# Side-chain replacements in a minibinder against a YdhG-like protein

The surface covered by the binder combined strands, helices and loops, with aromatic side chains lying near several basic ones. It belonged to a YdhG-like domain-containing protein from Gammaproteobacteria, possibly represented here by a single domain. All structures were computed, as was every verdict on whether binding rose, fell or held; nothing was measured.

Target sequence: MKPTIESYLASLADDRQPAMTKLRSAIVNNLPSGFEEIMENMPSYVVPLSLFPAGYHCTPNTPLPFISFASQKNFVALYHFGMYADQELKDWFVAEYPKHMKTKLDMGKSCVRFKKPDQIPFELIAELAARRTVDEWLACYQNVKPR

Starting binder, 94 residues: RFRAEVEVNLASLEDEDEPIEVVSVEVDIDDDGDDENLAALEVEVGDDLETVTFVFEADDYEDGDEILAVVFIDLSDGSIYFIPAQVRLVEVER

Predicted complex (target, then binder):
């Protein structure tokens, strides 16, 4: 039996619950149609197997991931797998970040880290969540999966 | 120093006509003060091509810790792997 996103959010410390709830809302309210919200190890948004039966190359019978997020010990993390695969999207996000935030962008390949939960650019994250349709993500993914 | 491993399908590395190599392994874990993913110092692909073992340096952990991480693997053919996983850290000597 999988935990729910609601039970996951309810389990978080008081200083993380509002930020994580707002982060979920920014993503869910702005994702293009076709992505599915699931809860595995962390809240995640995937292309379901009903739309993409081939699935994710890393493990059998796994829906293709797009976005995940988690409350980590020292930061709130946003993982956007599109930014790992799609350099144009990543460049857009990096260029837009300082228009929304005075803090330095703390970003790895696809992971964006927010050490202060009251300093998260929810409007930018909403724009990011909306910027690729299922079909656009699938097209991009074909370029980075094994042949 | 810690060693961890992830399960992953690397069957593409069996292609002897066009050898494919692991270019990098990085892990995103909670490591206070760092701006970037932690890059693996050592990488070993299992003989069955279904695991990757890697060594990295991180502060504030102990032998046997189990943590939620995201592991990133780049291959020389341009394919990428992003693996959310619960990993167990094994402390190793330098």

Each variant was built on the best design so far, the incumbent, and compared with it. Replacements always refer to the binder.

## S12E/D35Q/P84L

S12E/D35Q/P84L made predicted binding weaker. The binder's Asp35 had formed a backbone hydrogen bond to target Arg113, while its Ser12 and Pro84 only grazed the surface. The variant could not be docked reliably, leaving the cause unresolved, and the starting design stayed.

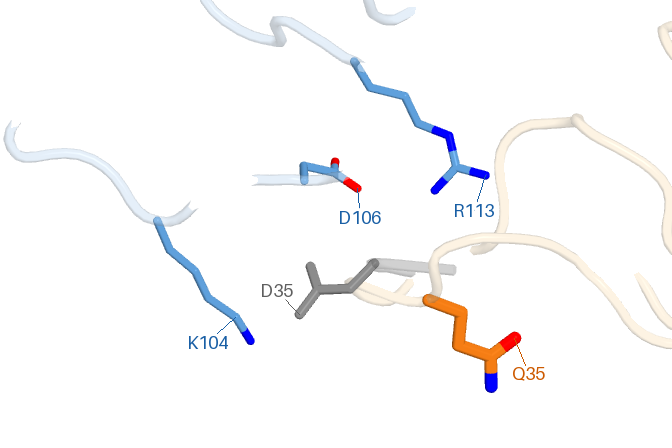
D35Q near target Lys104, Asp106 and Arg113, overlaid on the earlier pose, with the old side chain gray, the new one orange and target residues blue. These views use one predicted model apiece and draw its polar contacts as dashes; the description keeps to bonds found in a majority of the models.

## F72G/D74Q/F82H

F72G/D74Q/F82H seemed to diminish modelled affinity sharply. The binder's Phe72 and Phe82 had flanked target Tyr84, with Phe82 also against target Pro65 and Phe81. Binder Asp74 had hydrogen-bonded to that tyrosine and formed a salt bridge with target Lys109. No trustworthy complex emerged, plausibly because nonpolar surface and a charge pair were removed together. The variant was dropped.

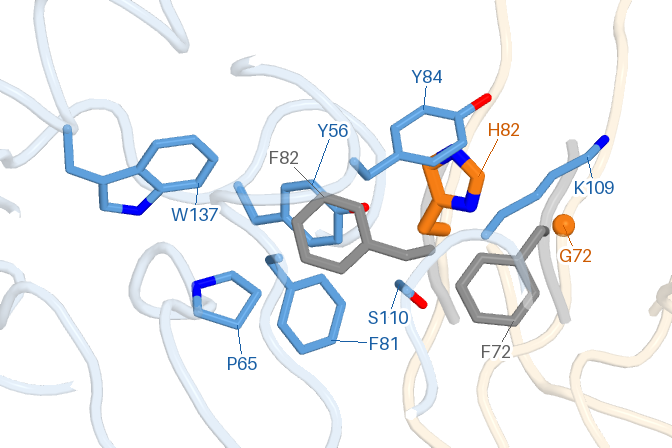
F82H and F72G among target Pro65, Phe81, Tyr84 and Lys109.

## V8A/N37D/F72K

With V8A/N37D/F72K, the binder was predicted to bind the target worse. Its Val8 had rested on target Cys58, its Asn37 had hydrogen-bonded to target Arg113, and its Phe72 had touched target Tyr84 and Lys109. A lysine beside Lys109 may have been repelled, but the variant's placement was too uncertain to tell. The incumbent stood.

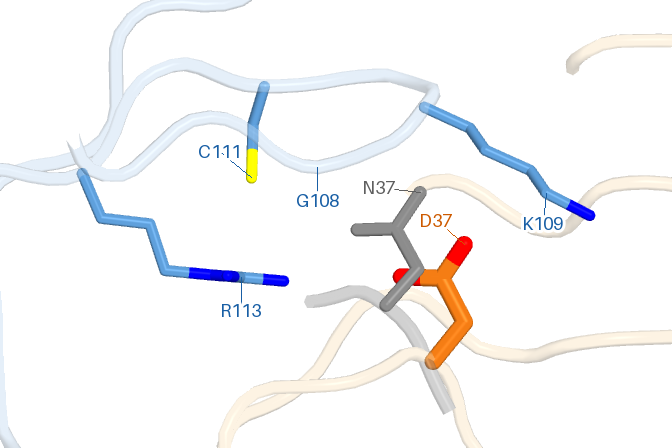
N37D near target Lys109, Cys111 and Arg113.

## I29V/N37P/F72V/Y81F

I29V/N37P/F72V/Y81F weakened computed binding. In the binder, Pro37 gave up the hydrogen bond to target Arg113, and the smaller Val72 left target Tyr84 and only brushed Lys109. Binder Phe81 still lay against target His57 and Cys58, and Val29 remained peripheral. Hydrogen bonds to target Tyr79 and Tyr84 also vanished, so the cost may have been spread across the interface. Nothing was kept.

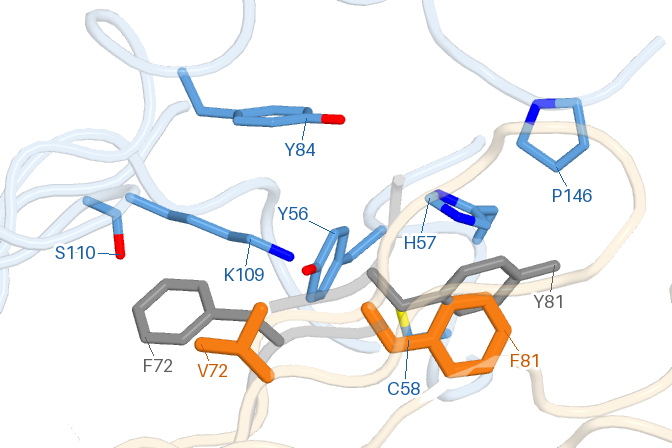
Y81F and F72V with target His57, Cys58, Tyr84 and Lys109.

## F72P

F72P seemed to leave predicted affinity intact. Proline in the binder's fifth strand still touched target Lys109 but no longer Tyr84, which also lost its hydrogen bond from binder Asp74. A new salt bridge between binder Asp65 and target Lys73 may have compensated. The ring at position 72 thus appeared dispensable, making its loss alone a poor explanation for the earlier results. The incumbent remained.

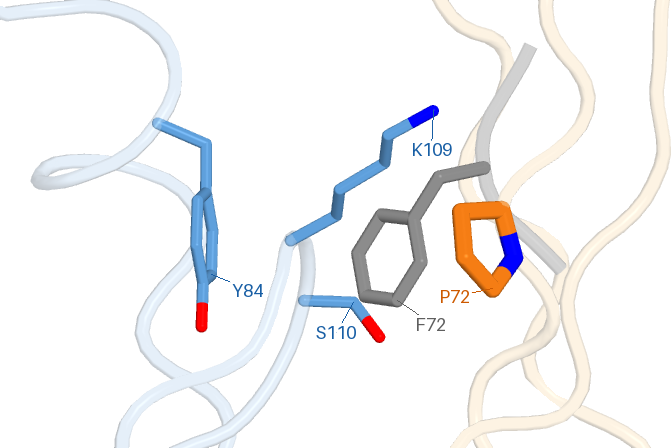
F72P beside target Tyr84, Lys109 and Ser110.

## I80L

I80L was computed to make the binder bind better. Both side chains, on the binder's sixth strand, nestled against target Tyr84, Ala85 and Val144, with backbone hydrogen bonds to target His57 and Val144. The unchanged contacts did not explain the gain, although leucine, which branches farther from the backbone, may have fitted this nonpolar patch more comfortably. The variant became the incumbent.

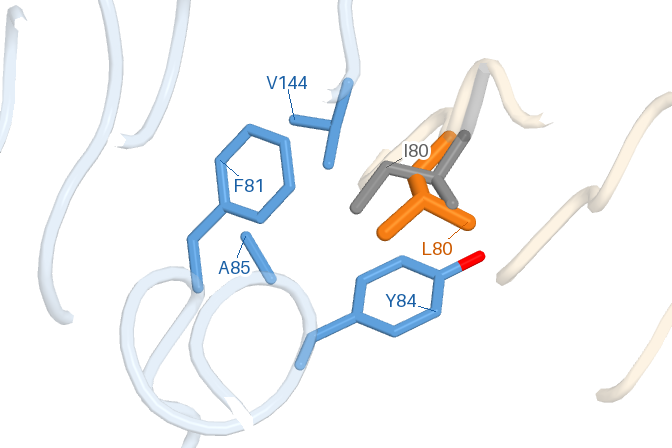
I80L against target Phe81, Tyr84, Ala85 and Val144.

## D35G

D35G made modelled binding weaker. The binder loop lost its backbone hydrogen bond to target Arg113, and glycine merely skimmed that residue and target Asp106 through Gly108. Elsewhere, binder Val8 and Asn9 left target Cys58. Glycine can make the same backbone bonds as aspartate, so added flexibility may have let this version of the loop shift. The replacement was not adopted here.

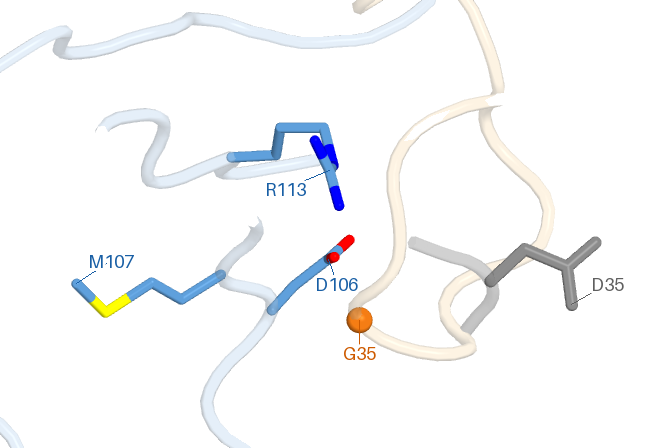
D35G near target Asp106, Met107 and Arg113, with the old binder overlaid on the new pose.

## E26N/D34S/Y61F/I73M

E26N/D34S/Y61F/I73M appeared to cut predicted affinity severely. Binder Glu26 had formed a salt bridge with target Lys109, and binder Ile73 a backbone hydrogen bond to target Tyr84. The binder's Asp34 was marginal and its Tyr61 had no lasting contact. Removing two acids from opposite a basic surface was a plausible cause, though no dependable model of the complex showed it. The incumbent stayed.

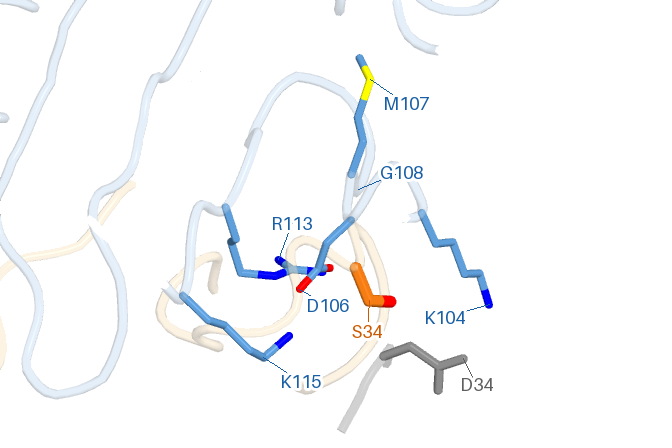
D34S near target Asp106, Arg113 and Lys115, overlaid on the earlier pose.

## F72D/D74F/S79Y/Y81R

With F72D/D74F/S79Y/Y81R, the binder was expected to bind far worse. Phenylalanine at binder position 74 could reproduce neither the hydrogen bond to target Tyr84 nor the salt bridge to Lys109. Binder Ser79 had sat against target Lys145 and Pro146, where tyrosine might crowd, and arginine replaced the ring facing target His57 and Cys58. With no credible pose, these remained conjectures, and the variant was discarded.

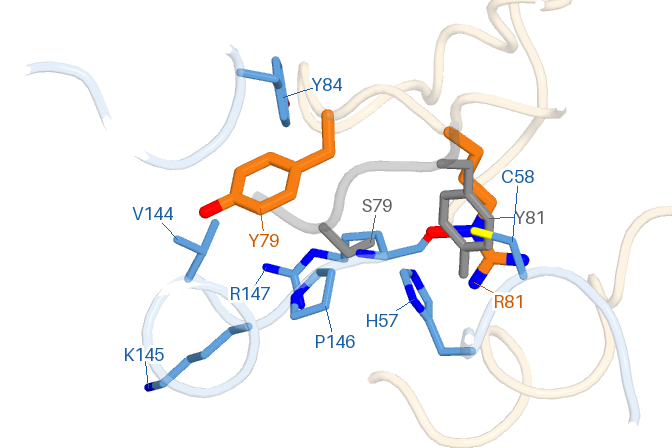
Y81R and S79Y near target His57, Cys58, Lys145 and Pro146.

## N9S/L68P/I73V/L80V

N9S/L68P/I73V/L80V weakened predicted binding. Binder Ser9 and Pro68 preserved backbone hydrogen bonds to target Cys58 and Gln72, respectively, but binder Val73 lost its bond to target Tyr84. The shorter Val80 of the binder touched target Tyr84 and Lys109, having lost Ala85, Val144 and both backbone bonds. This suggested that the sixth strand had slipped, though no single replacement could be blamed. Leu80 was retained.

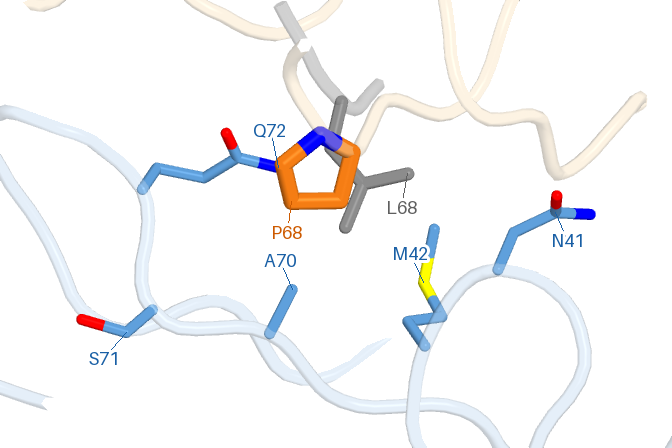
L68P beside target Asn41, Met42, Ala70 and Gln72.

## G33T

G33T seemed to leave computed affinity unchanged. Threonine kept the binder loop's backbone hydrogen bond to target Lys115, an interaction that needs no particular side chain. Binder Asp30 gained hydrogen bonds to the backbone of target Lys73 and Asn74, while binder Val8 and Asn9 lost target Cys58, perhaps an even trade. The incumbent held.

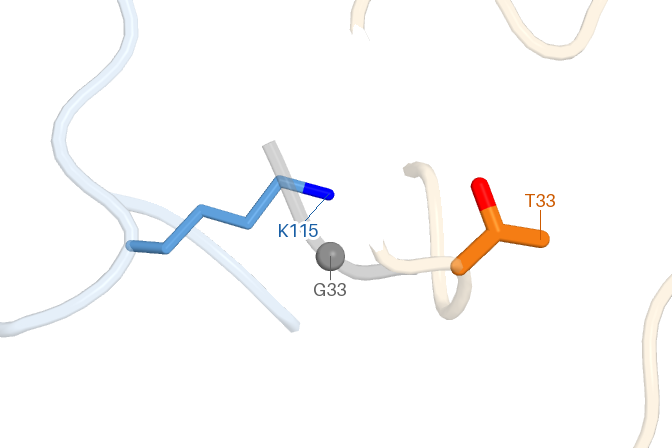
G33T beside target Lys115, with the old binder overlaid on the new pose.

## A69V/G78E/Y81G

A69V/G78E/Y81G was predicted to make the binder bind worse. Its positions 69 and 78 went from faint contact to none that persisted. Glycine at binder position 81 removed the ring covering target His57 and Cys58, probably the main loss, although it was not tested alone. Binder Ser24 and Glu26 also lost contacts with target Lys109. The variant was set aside.

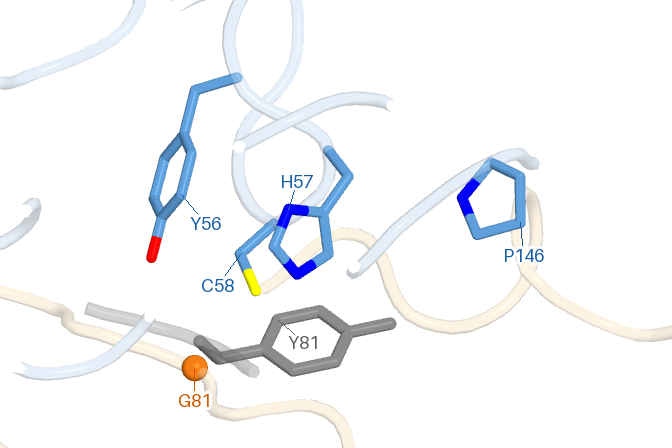
Y81G near target Tyr56, His57, Cys58 and Pro146.

## G33T/D35G/F72Y/Q86I

G33T/D35G/F72Y/Q86I made modelled binding stronger. Binder Tyr72 kept the contacts with target Tyr84 and Lys109 and added a hydrogen bond to Ser110, as its hydroxyl would allow. Binder Ile86 settled against target Asn41, which glutamine had only grazed. The backbone bond to target Lys115 passed from binder position 33 to Gly35, while contact with target Cys58 through binder Val8 and Asn9 was lost.

Alone, G33T had been neutral and D35G unfavorable. The gain therefore probably came from F72Y, Q86I or a joint rearrangement of the loop. All four were carried forward.

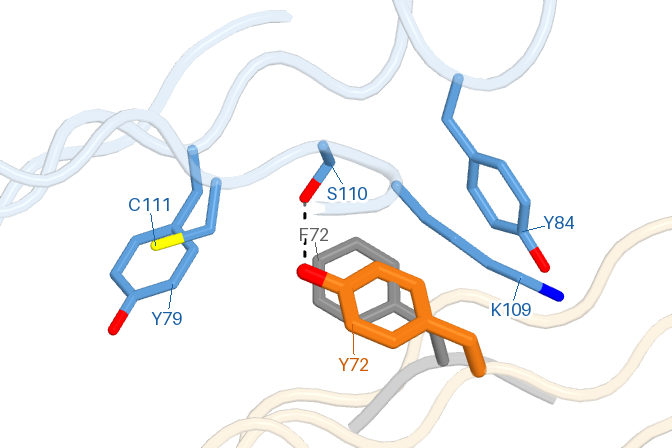
F72Y among target Tyr79, Tyr84, Lys109 and Ser110.

## E26S/V27I/D31S/I86S

E26S/V27I/D31S/I86S seemed to diminish predicted affinity greatly. Binder Ser26 could not maintain the salt bridge to target Lys109, and binder Ser86 lost target Asn41. Binder position 31 exchanged target Asn74 and Phe75 for a hydrogen bond to Asp106, while position 27 stayed clear of the interface. Both variants lacking Glu26 had now fared much worse, implicating that charge without isolating it. The incumbent stayed.

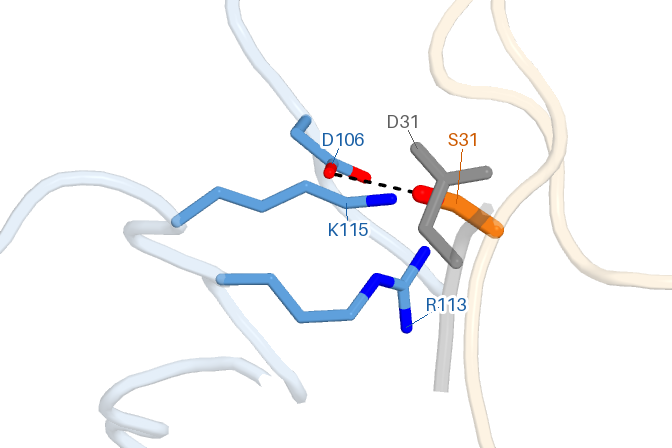
D31S near target Asp106, Arg113 and Lys115, with the old binder overlaid on the new pose.

## V8A/L10F/I29Y

With V8A/L10F/I29Y, the binder was computed to bind better. The new side chains explained little: binder Ala8 brushed target Cys58, Tyr29 brushed target Gln72 and Phe75, and Phe10 made no consistent contact. The effect may have been indirect, since binder Asn9 regained its backbone bond with target Cys58, and binder Ser12 and Asp28 met target Pro146 and Cys111, respectively. Binder Asp31 meanwhile left target Asn74 and Phe75. All three replacements were kept.

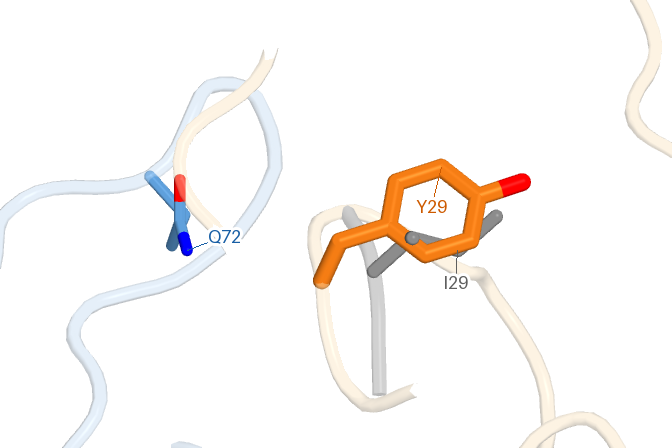
I29Y beside target Gln72.

## What the predictions favored

The best design carried V8A/L10F/I29Y/G33T/D35G/F72Y/I80L/Q86I. It was predicted to bind far better than the start, with a confidently modelled interface.

Final binder: RFRAEVEANFASLEDEDEPIEVVSVEVDYDDDTDGENLAALEVEVGDDLETVTFVFEADDYEDGDEILAVVYIDLSDGSLYFIPAIVRLVEVER

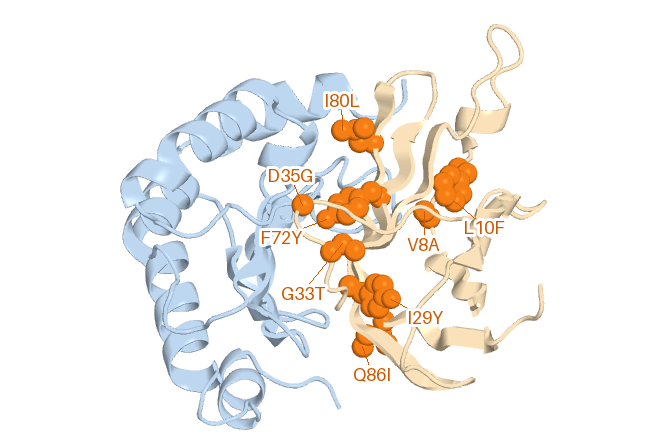
The final complex, with the target pale blue, the binder pale orange and side chains that differ from the start as orange spheres.

The predictions favored a nonpolar center around target Tyr84, held by the binder's fifth and sixth strands. Leucine at binder position 80 was the only gain isolated to one replacement. Beside it, the binder kept an aromatic ring at 81 over target His57 and Cys58, and Phe82 against target Pro65, Tyr79, Phe81 and Tyr84. Binder position 72 tolerated proline, but the best design used tyrosine to reach target Ser110, along with isoleucine at 86 against target Asn41.

Around this center, the models favored acidic binder side chains facing the target's basic ones: Glu26 and Asp74 at Lys109, Asp28 at Arg113, Asp34 at Lys115, and Asp15 and Glu18 at Arg147. Backbone hydrogen bonds to target Tyr56, His57, Cys58 and Val144 completed the fit.

The changes to avoid, on evidence mostly from combined replacements, were removing the acid at binder position 26 or 74, shrinking 80 or 81, and making 82 polar. Glycine at binder position 35 was disfavored alone and accepted only alongside other changes.